The target is the purine-binding chemotaxis protein CheW from a Bacillota bacterium, possibly a single domain of it.

Target sequence: MERLTKNRQVVIFKLGEKEYGIPILSVQEIIRPQSPTKLPNSPGFIRGIISLRGKVIPIIDLAQRFGIMASSATYERRYIVIEVRGNTVGIIVDSVSEVLAVVDDNIKPPVENLGFFDTRYISGILTRDEGLVILIDIEKIFLEDELLALQEAGTETQEP

Starting binder, a 65-residue minibinder: SETLEEKLYRKAYEKMKENGRVSVKELFDEVLDELEDEIEEEEVDRVIVLLGKFWLKIYQEMLDQ

Co-folded model of the target and the binder:
């Protein structure tokens, strides 16, 4: 339905001590972690692949991509399975907190301008009573060659 | 007797338990289609917000089992 394209909800998750949000409509499912199978010659951002009901899903270490110290594996750790430019991938998160409806008035531009942190991944900063949530632009967290590698990983192992 | 919110939660729960793997978009489409005659046009945005919250809540409950 066309009204679904106006959905401004985000799934809130943690990487380390900070909260991040991604659009709920990009989320396919949330699963418990499975040990990924490492791929030879894969880009460093790919932790490996898993089989999810016969479909091969690359698992992305988002904390490593952002240079964030993630917690050790805990009971709360999850994989969020998302769709990015027609590719299905799983991202590792330390926990999933909630779904939040966002209003444009509460979204501020990124405040980080440091050369060490690439703010291109950040679509905005959501302010709320509990603190700040870093909104992620999932379309921009992968470079073009990284997306090609994701496509190749998924295609090579999507057989029944 | 049953409020809209209670019905939305029940419908979401039924679809997610039946299918096991339901994206939030699939949930929205199916529930909105089923309740088309019961949801006023001005309620649609609120319904979508509620379904998103219920989707995560139900997923978390299923993963904890």
């Amino acid at each position: 339905m066309e009204r679904l394209t106006k959905n401004r909800q985000v799934v809130i998750f943690k990487l380390g001590e900070k909260e991040y949000g991604i659009p709920i409509l990009s989320v396919q499912e949330i699963i418990r972690p499975q040990s990924p199978t490492k791929l030879p010659n894969s880009p460093g951002f790919i932790r490996g692949i898993i089989s999810l009901r016969g479909k091969v899903i690359p698992i992305i270490d988002l904390a490593q991509r952002f240079g964030i110290m993630a917690s050790s594996a805990t009971y709360e750790r999850r994989y969020i399975v998302i769709e990015v430019r027609g590719n299905t991938v799983g991202i590792i998160v330390d926990s999933v907190s909630e779904v939040l409806a966002v209003v444009d008035d509460n979204i501020k531009p990124p405040v980080e301008n440091l050369g060490f942190f690439d703010t291109r991944y950040i679509s905005g900063i959501l302010t709320r009573d509990e603190g700040l949530v870093i909104l992620i632009d999932i379309e921009k967290i992968f470079l073009e060659d990284e997306l090609l590698a994701l496509q190749e990983a998924g295609t090579e192992t999507q057989e029944p | 007797s049953e409020t809209l919110e209670e019905k939305l939660y029940r419908k979401a729960y039924e679809k997610m338990k039946e299918n096991g793997r339901v994206s939030v978009k699939e949930l929205f489409d199916e529930v909105l289609d089923e309740l088309e005659d019961e949801i006023e046009e001005e309620e649609v945005d609120r319904v979508i917000v509620l379904l998103g919250k219920f989707w995560l809540k139900i997923y978390q409950e299923m993963l904890d089992q």

The structures described here, and every gain, loss or neutral result, are computational estimates rather than measurements.

The first mutant carries V24F, near the start of the binder's helix 2. Its predicted affinity probably stays level with the baseline, which here is the starting design. V24 rests against the target's I24, and F24 keeps that contact while reaching the target's L25 as well. The binder's F28, however, loses its own contacts with the target's L4 and L25. A likely reading is that the larger aromatic ring gains greasy contact in one place while the design gives it up in another. The mutation is not carried forward, and the starting design remains the baseline.

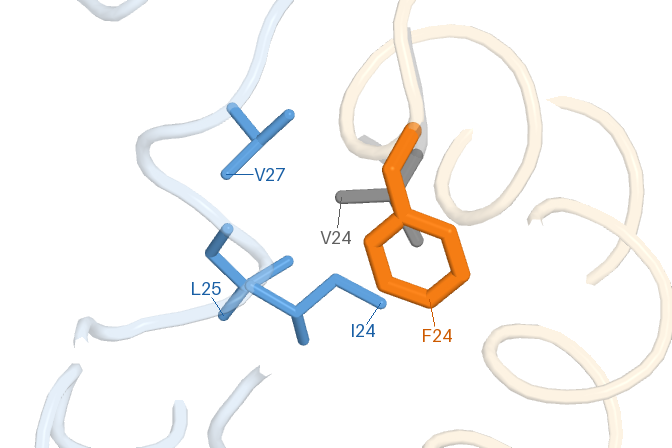
Close-up of V24F, with the old side chain in gray, the new one in orange and the target's I24, L25 and V27 in blue. These views use one predicted model apiece and draw its polar contacts as dashes; some don't hold up in repeat predictions, and the text doesn't count them.

L56R changes a residue in helix 3, the binder's long C-terminal helix. Predicted binding strength for this mutant seems far lower than for the baseline. L56 sits against the target's V96, E98 and V99, a largely hydrophobic stretch of strand. With arginine there, the model no longer places the binder with any confidence, so the new contacts cannot be read. The probable problem is a long, charged side chain where a greasy one was buried. The baseline keeps L56.

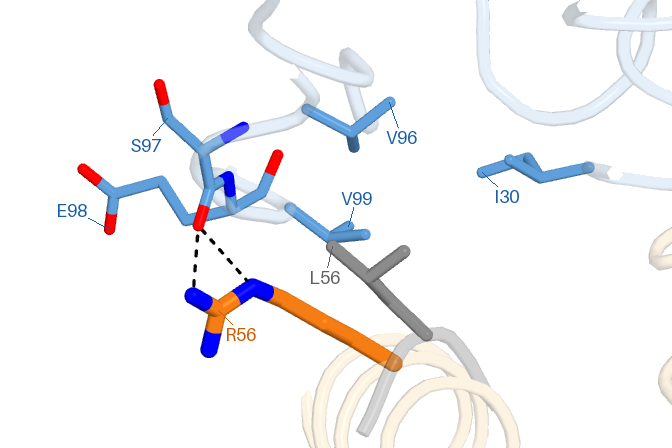
Close-up of L56R, with the target's I30, V96, S97, E98 and V99.

One turn further along helix 3 is Q60, and the next mutant carries Q60M. Comment attached to Q60M: it seems to help binding, by prediction. Q60 uses its side chain to hydrogen-bond to the backbone of the target's V96. M60 gives that up and lies against the target's I30 and R78 instead, while the neighboring Y59 picks up a hydrogen bond to the backbone of I30. There is a cost at the other end of the interface, where R21 loses its salt bridge with the target's E29. The inference is that a flexible, nonpolar side chain suits this spot better than a polar one. Q60M is carried forward into the new baseline.

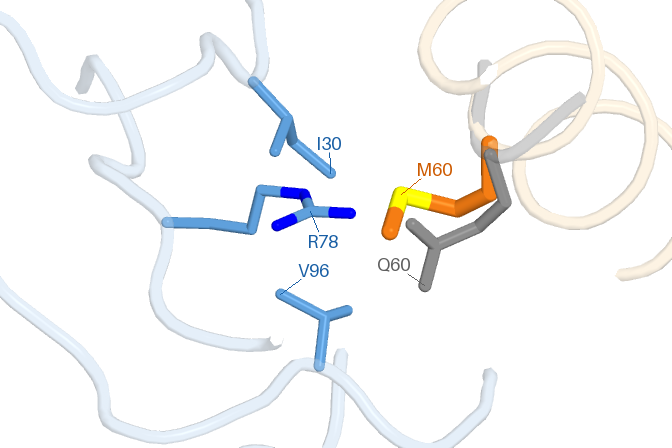
Close-up of Q60M, with the target's I30, R78 and V96.

L63F tests a residue near the C-terminal end of helix 3. When you put L63F into the binder, predicted affinity for the target falls. In the baseline, L63 nestles against the target's I30, I31 and R32, and its backbone hydrogen-bonds to R32. F63 holds none of these contacts steadily. Both side chains are hydrophobic, so size and shape are the likelier trouble: the bulkier ring probably doesn't fit the space that leucine fills. L63 stays.

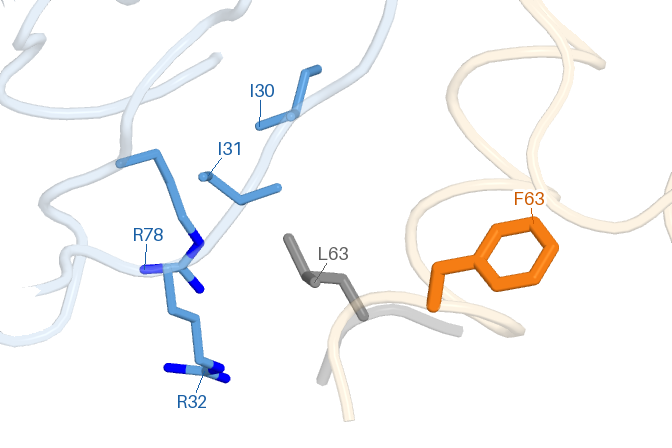
Close-up of L63F, with the target's I30, I31, R32 and R78.

Q65E alters the binder's very last residue, in the loose tail after helix 3. The mutant's predicted affinity probably stays level with the baseline. Neither Q65 nor E65 makes a steady contact with the target, which fits the flat result: a new negative charge has little to act on when it sits away from the interface. The baseline is unchanged.

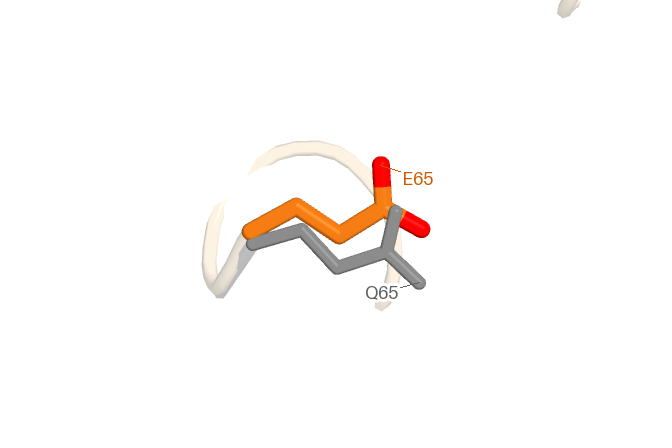
Close-up of Q65E, where no target residue is close enough to be drawn.

The next mutant combines E36Q, in helix 2, with D64F, near the end of helix 3. Its predicted binding strength seems far lower than the baseline's. Position 36 has no steady contact with the target before or after. D64, by contrast, forms a salt bridge with the target's R78, and F64 replaces it with only faint contact with R32 and R78. M60 also loses its hold on I30, and Y59 its hydrogen bond there. Losing a negative charge that faces two arginines is the likelier cause, although the mutations are never tested apart. Neither is kept.

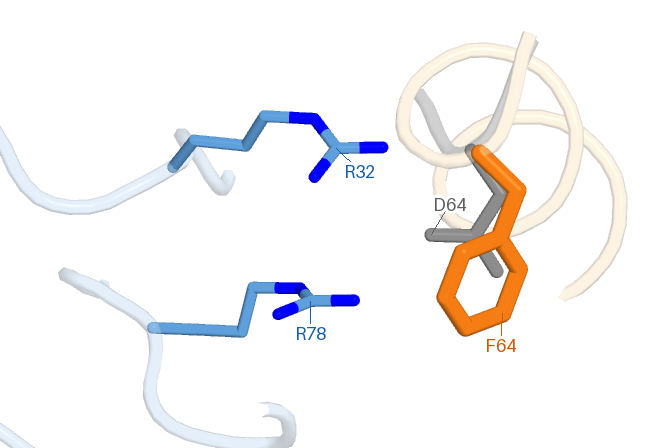
Close-up of D64F, with the target's R32 and R78.

F28I sits in the middle of helix 2, facing the target's N-terminal segment. Comment attached to F28I: it seems to hurt binding, by prediction. F28 touches both L4 and L25 of the target, whereas I28 touches only L4. Isoleucine is just as hydrophobic in character but smaller than phenylalanine, so it probably leaves part of this greasy surface uncovered. F28 remains in the baseline.

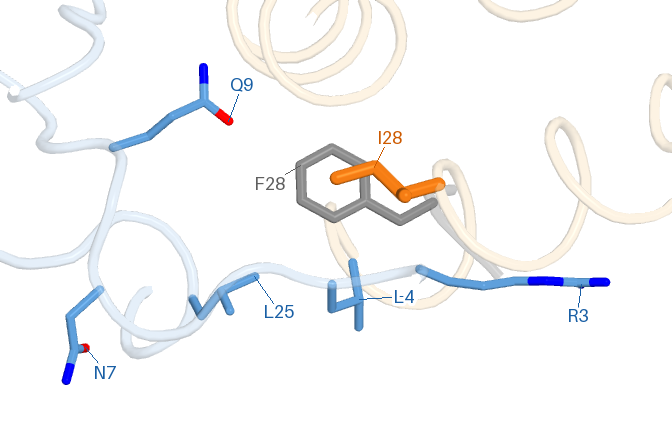
Close-up of F28I, with the target's R3, L4, N7, Q9 and L25.

R21A is in the loop leading into helix 2. When you put R21A into the binder, predicted affinity for the target falls. In the baseline, R21 lies along the target's R53, an awkward pairing of two positive charges that might seem worth removing. A21 leaves only a slight touch on E29, and L63, far along the sequence, loses its contact with R32. The arginine's long side chain probably contributes more through its reach than it costs through repulsion. R21 stays.

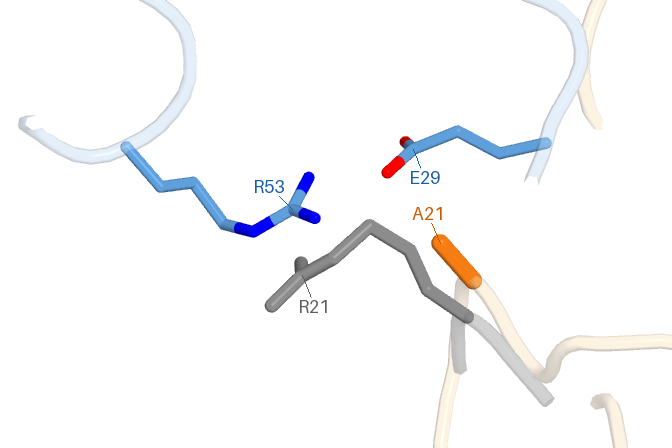
Close-up of R21A, with the target's E29 and R53.

Two mutations come together next: K25L in helix 2 and I48L in helix 3. The mutant's predicted affinity probably rises above the baseline. K25 already lies against the target's L4, and L25 does the same without a charge. I48 touches the target's T5, while L48 moves over to L4; the backbone hydrogen bond from position 48 to Q9 survives. The result is two leucines gathered around one target leucine, and that closer match of nonpolar surfaces may explain the gain. The contacts cannot say how much each mutation contributes. Both are carried forward.

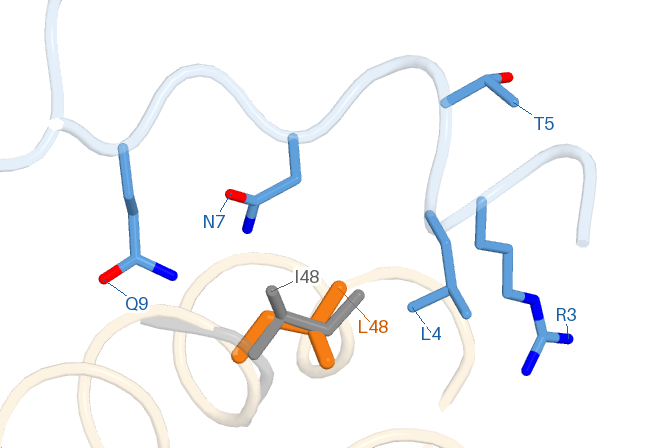
Close-up of I48L, with the target's R3, L4, T5, N7 and Q9.

M60F returns to the position that Q60M changed. Predicted binding strength for this mutant seems far lower than for the baseline. M60 lies against the target's I30 and R78; F60 leaves both and contacts V96. Nearby, L63 loses its contact with I31, and D64 loses its backbone hydrogen bond to R32. A rigid aromatic ring probably cannot settle where the slimmer, more flexible methionine does, and its neighbors shift with it. M60 is retained.

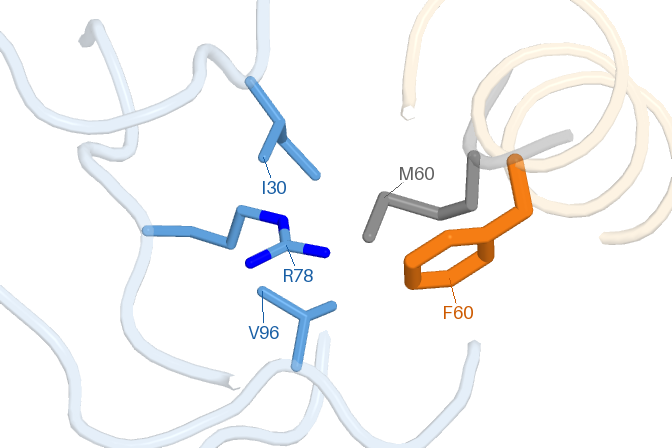
Close-up of M60F, with the target's I30, R78 and V96.

The following mutant pairs F28L in helix 2 with M60I in helix 3. Comment attached to the pair: it seems to hurt binding badly, by prediction. L28 keeps the contact with the target's L4 but drops the one with L25, although the binder's own L25 now reaches that residue. I60 has only a weak grip on I30 and R78, where M60 had a firm one. Both replacements are hydrophobic but shorter, so lost reach is a reasonable explanation. How the damage divides between them is unknown. The baseline keeps F28 and M60.

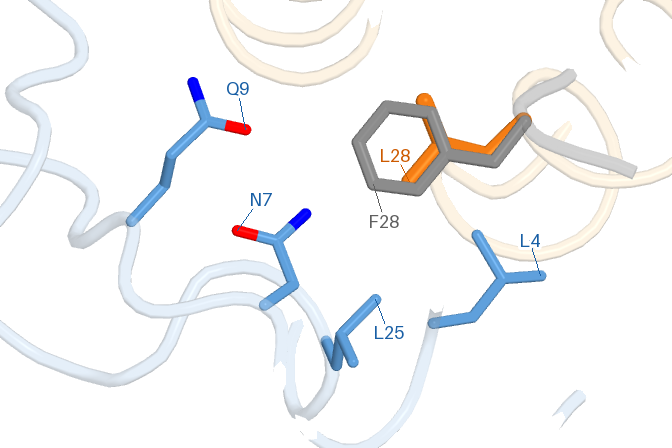
Close-up of F28L, with the target's L4, N7, Q9 and L25.

L48F enlarges one of the leucines just introduced. When you put L48F into the binder, predicted affinity for the target falls steeply. The contacts at position 48 do not foretell this: F48 still touches L4, adds Q9 and L25, and keeps its backbone hydrogen bond to Q9. The one listed loss is the neighboring V49's contact with Q9. Crowding by the larger ring is possible, but the contacts alone do not account for so large a drop. L48 stays.

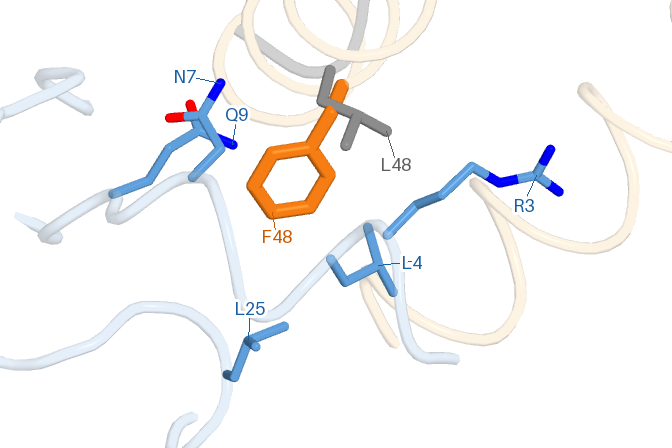
Close-up of L48F, with the target's R3, L4, N7, Q9 and L25.

R21G strips the loop residue before helix 2 of its side chain altogether. The mutant's predicted affinity probably sinks below the baseline. R21's contact with the target's R53 disappears, and G21 makes no steady contact of its own. At the far end of the interface, Y59 and D64 lose hydrogen bonds to the target's I30 and R32, and L63 loses its contact with R32. As with alanine here, the simplest inference is that a long side chain is needed to reach the target. R21 remains.

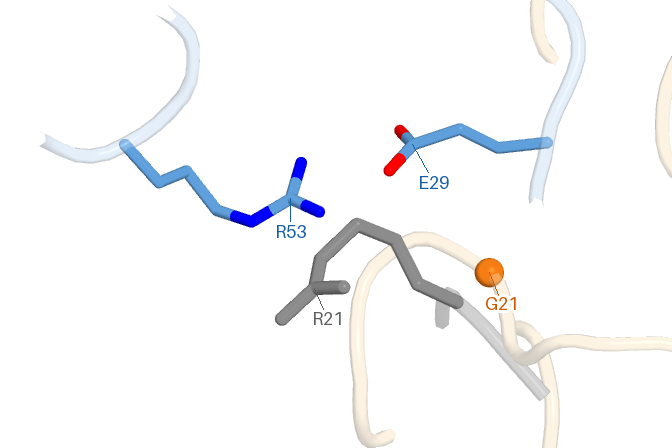
Close-up of R21G, with the target's E29 and R53.

L56Y and D64E, both in helix 3, are made together. The mutant's predicted binding strength seems lower than the baseline's. Y56 keeps L56's contacts with V96, E98 and V99, and adds S97 along with hydrogen bonds to the backbone of V96 and S97. E64 keeps D64's salt bridges with R32 and R78 but loses the backbone hydrogen bond to R32. K53 also lets go of V99. The larger tyrosine may displace K53, but the pair leaves the source of the loss open. Neither mutation is kept.

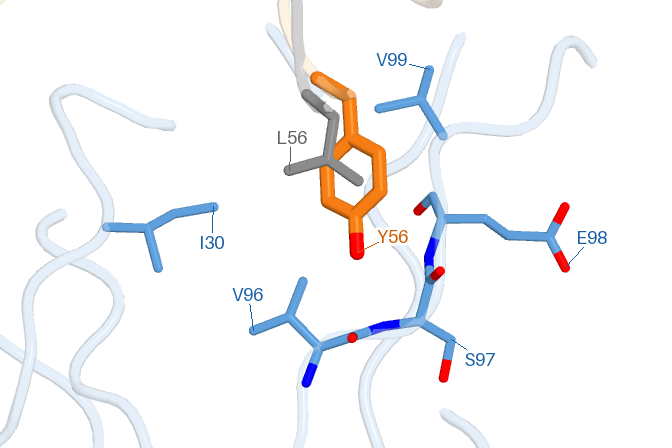
Close-up of L56Y, with the target's I30, V96, S97, E98 and V99.

E41D and V44T sit about one turn apart at the start of helix 3, both near the target's R3. Comment attached to the pair: it seems to hurt binding, by prediction. E41 forms a salt bridge with R3, but D41 makes no steady contact; V44 rests against R3, and T44 hardly does. The binder's D33 picks up a salt bridge with R3, which evidently does not make up the difference. Aspartate carries the same charge as glutamate on a shorter side chain, so it may fall short, though V44T may share the blame. E41 and V44 stay.

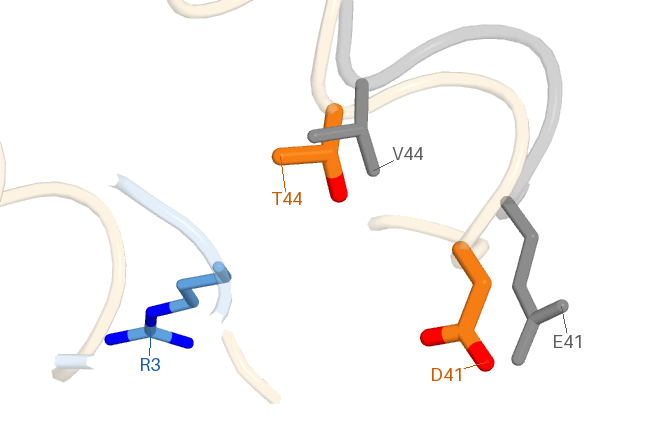
Close-up of V44T and E41D, with the target's R3.

V24P returns to the start of helix 2. When you put V24P into the binder, predicted affinity for the target rises. P24 keeps V24's contact with the target's I24 but gives up L25. Around it, S23 reaches Q28, the binder's L25 meets the target's L25, and F28 adds I24, while V49 and K53 lose contacts with Q9 and V99. Proline is usually tolerated in the first turn of a helix and stiffens the chain there, which may help hold these neighbors in place. V24P is carried forward.

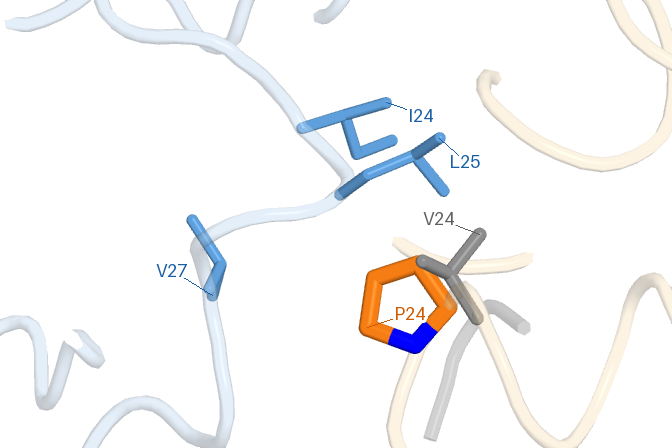
Close-up of V24P, with the target's I24, L25 and V27.

This V24P mutant is the best design overall. It combines Q60M, K25L, I48L and V24P, and its predicted binding is far stronger than the starting design's.

Final binder: SETLEEKLYRKAYEKMKENGRVSPLELFDEVLDELEDEIEEEEVDRVLVLLGKFWLKIYMEMLDQ

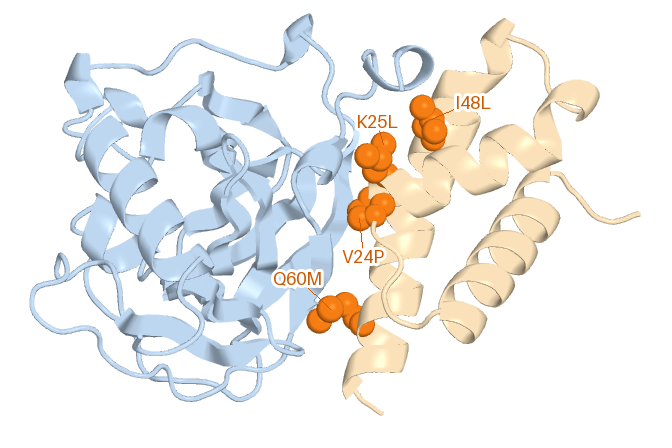
The whole final complex, with the target in pale blue, the binder in pale orange and the side chains that differ from the start (P24, L25, L48 and M60) as orange spheres.

What the predictions favor for this target is a greasy core with charges placed around it. At the target's L4, I24 and L25, they favor hydrophobic side chains of particular sizes. Position 28 wants phenylalanine: isoleucine loses ground alone, and leucine does so alongside M60I. Leucines at 25 and 48 come in together with a gain, and phenylalanine at 48 is heavily penalized. Position 24 is more forgiving, with phenylalanine neutral and proline better.

Along helix 3, L56 covers V96, E98 and V99, and arginine there is the change to avoid; tyrosine is less clear, having been tried only with D64E. M60 suits I30 and R78 better than glutamine or phenylalanine, and isoleucine also does badly in its pairing with F28L. L63 should stay leucine rather than phenylalanine.

The target's arginines call for negative partners. D64 faces R32 and R78, and E41 lies near R3, where D29 and D33 form salt bridges in the final model. Replacing D64 or E41 goes with weaker predicted binding, but always in company with a second mutation, so those lessons are tentative. R21 is the positive counterpart, pairing with E29 in the final model despite lying close to R53, and cutting it back to alanine or glycine costs predicted affinity both times. The tail at position 65 appears free to vary, at least between glutamine and glutamate.

The things to avoid, then, are a charge buried against the V96 to V99 strand, bulky rings at positions 48, 60 and 63, and trimmed side chains at 21 and 28.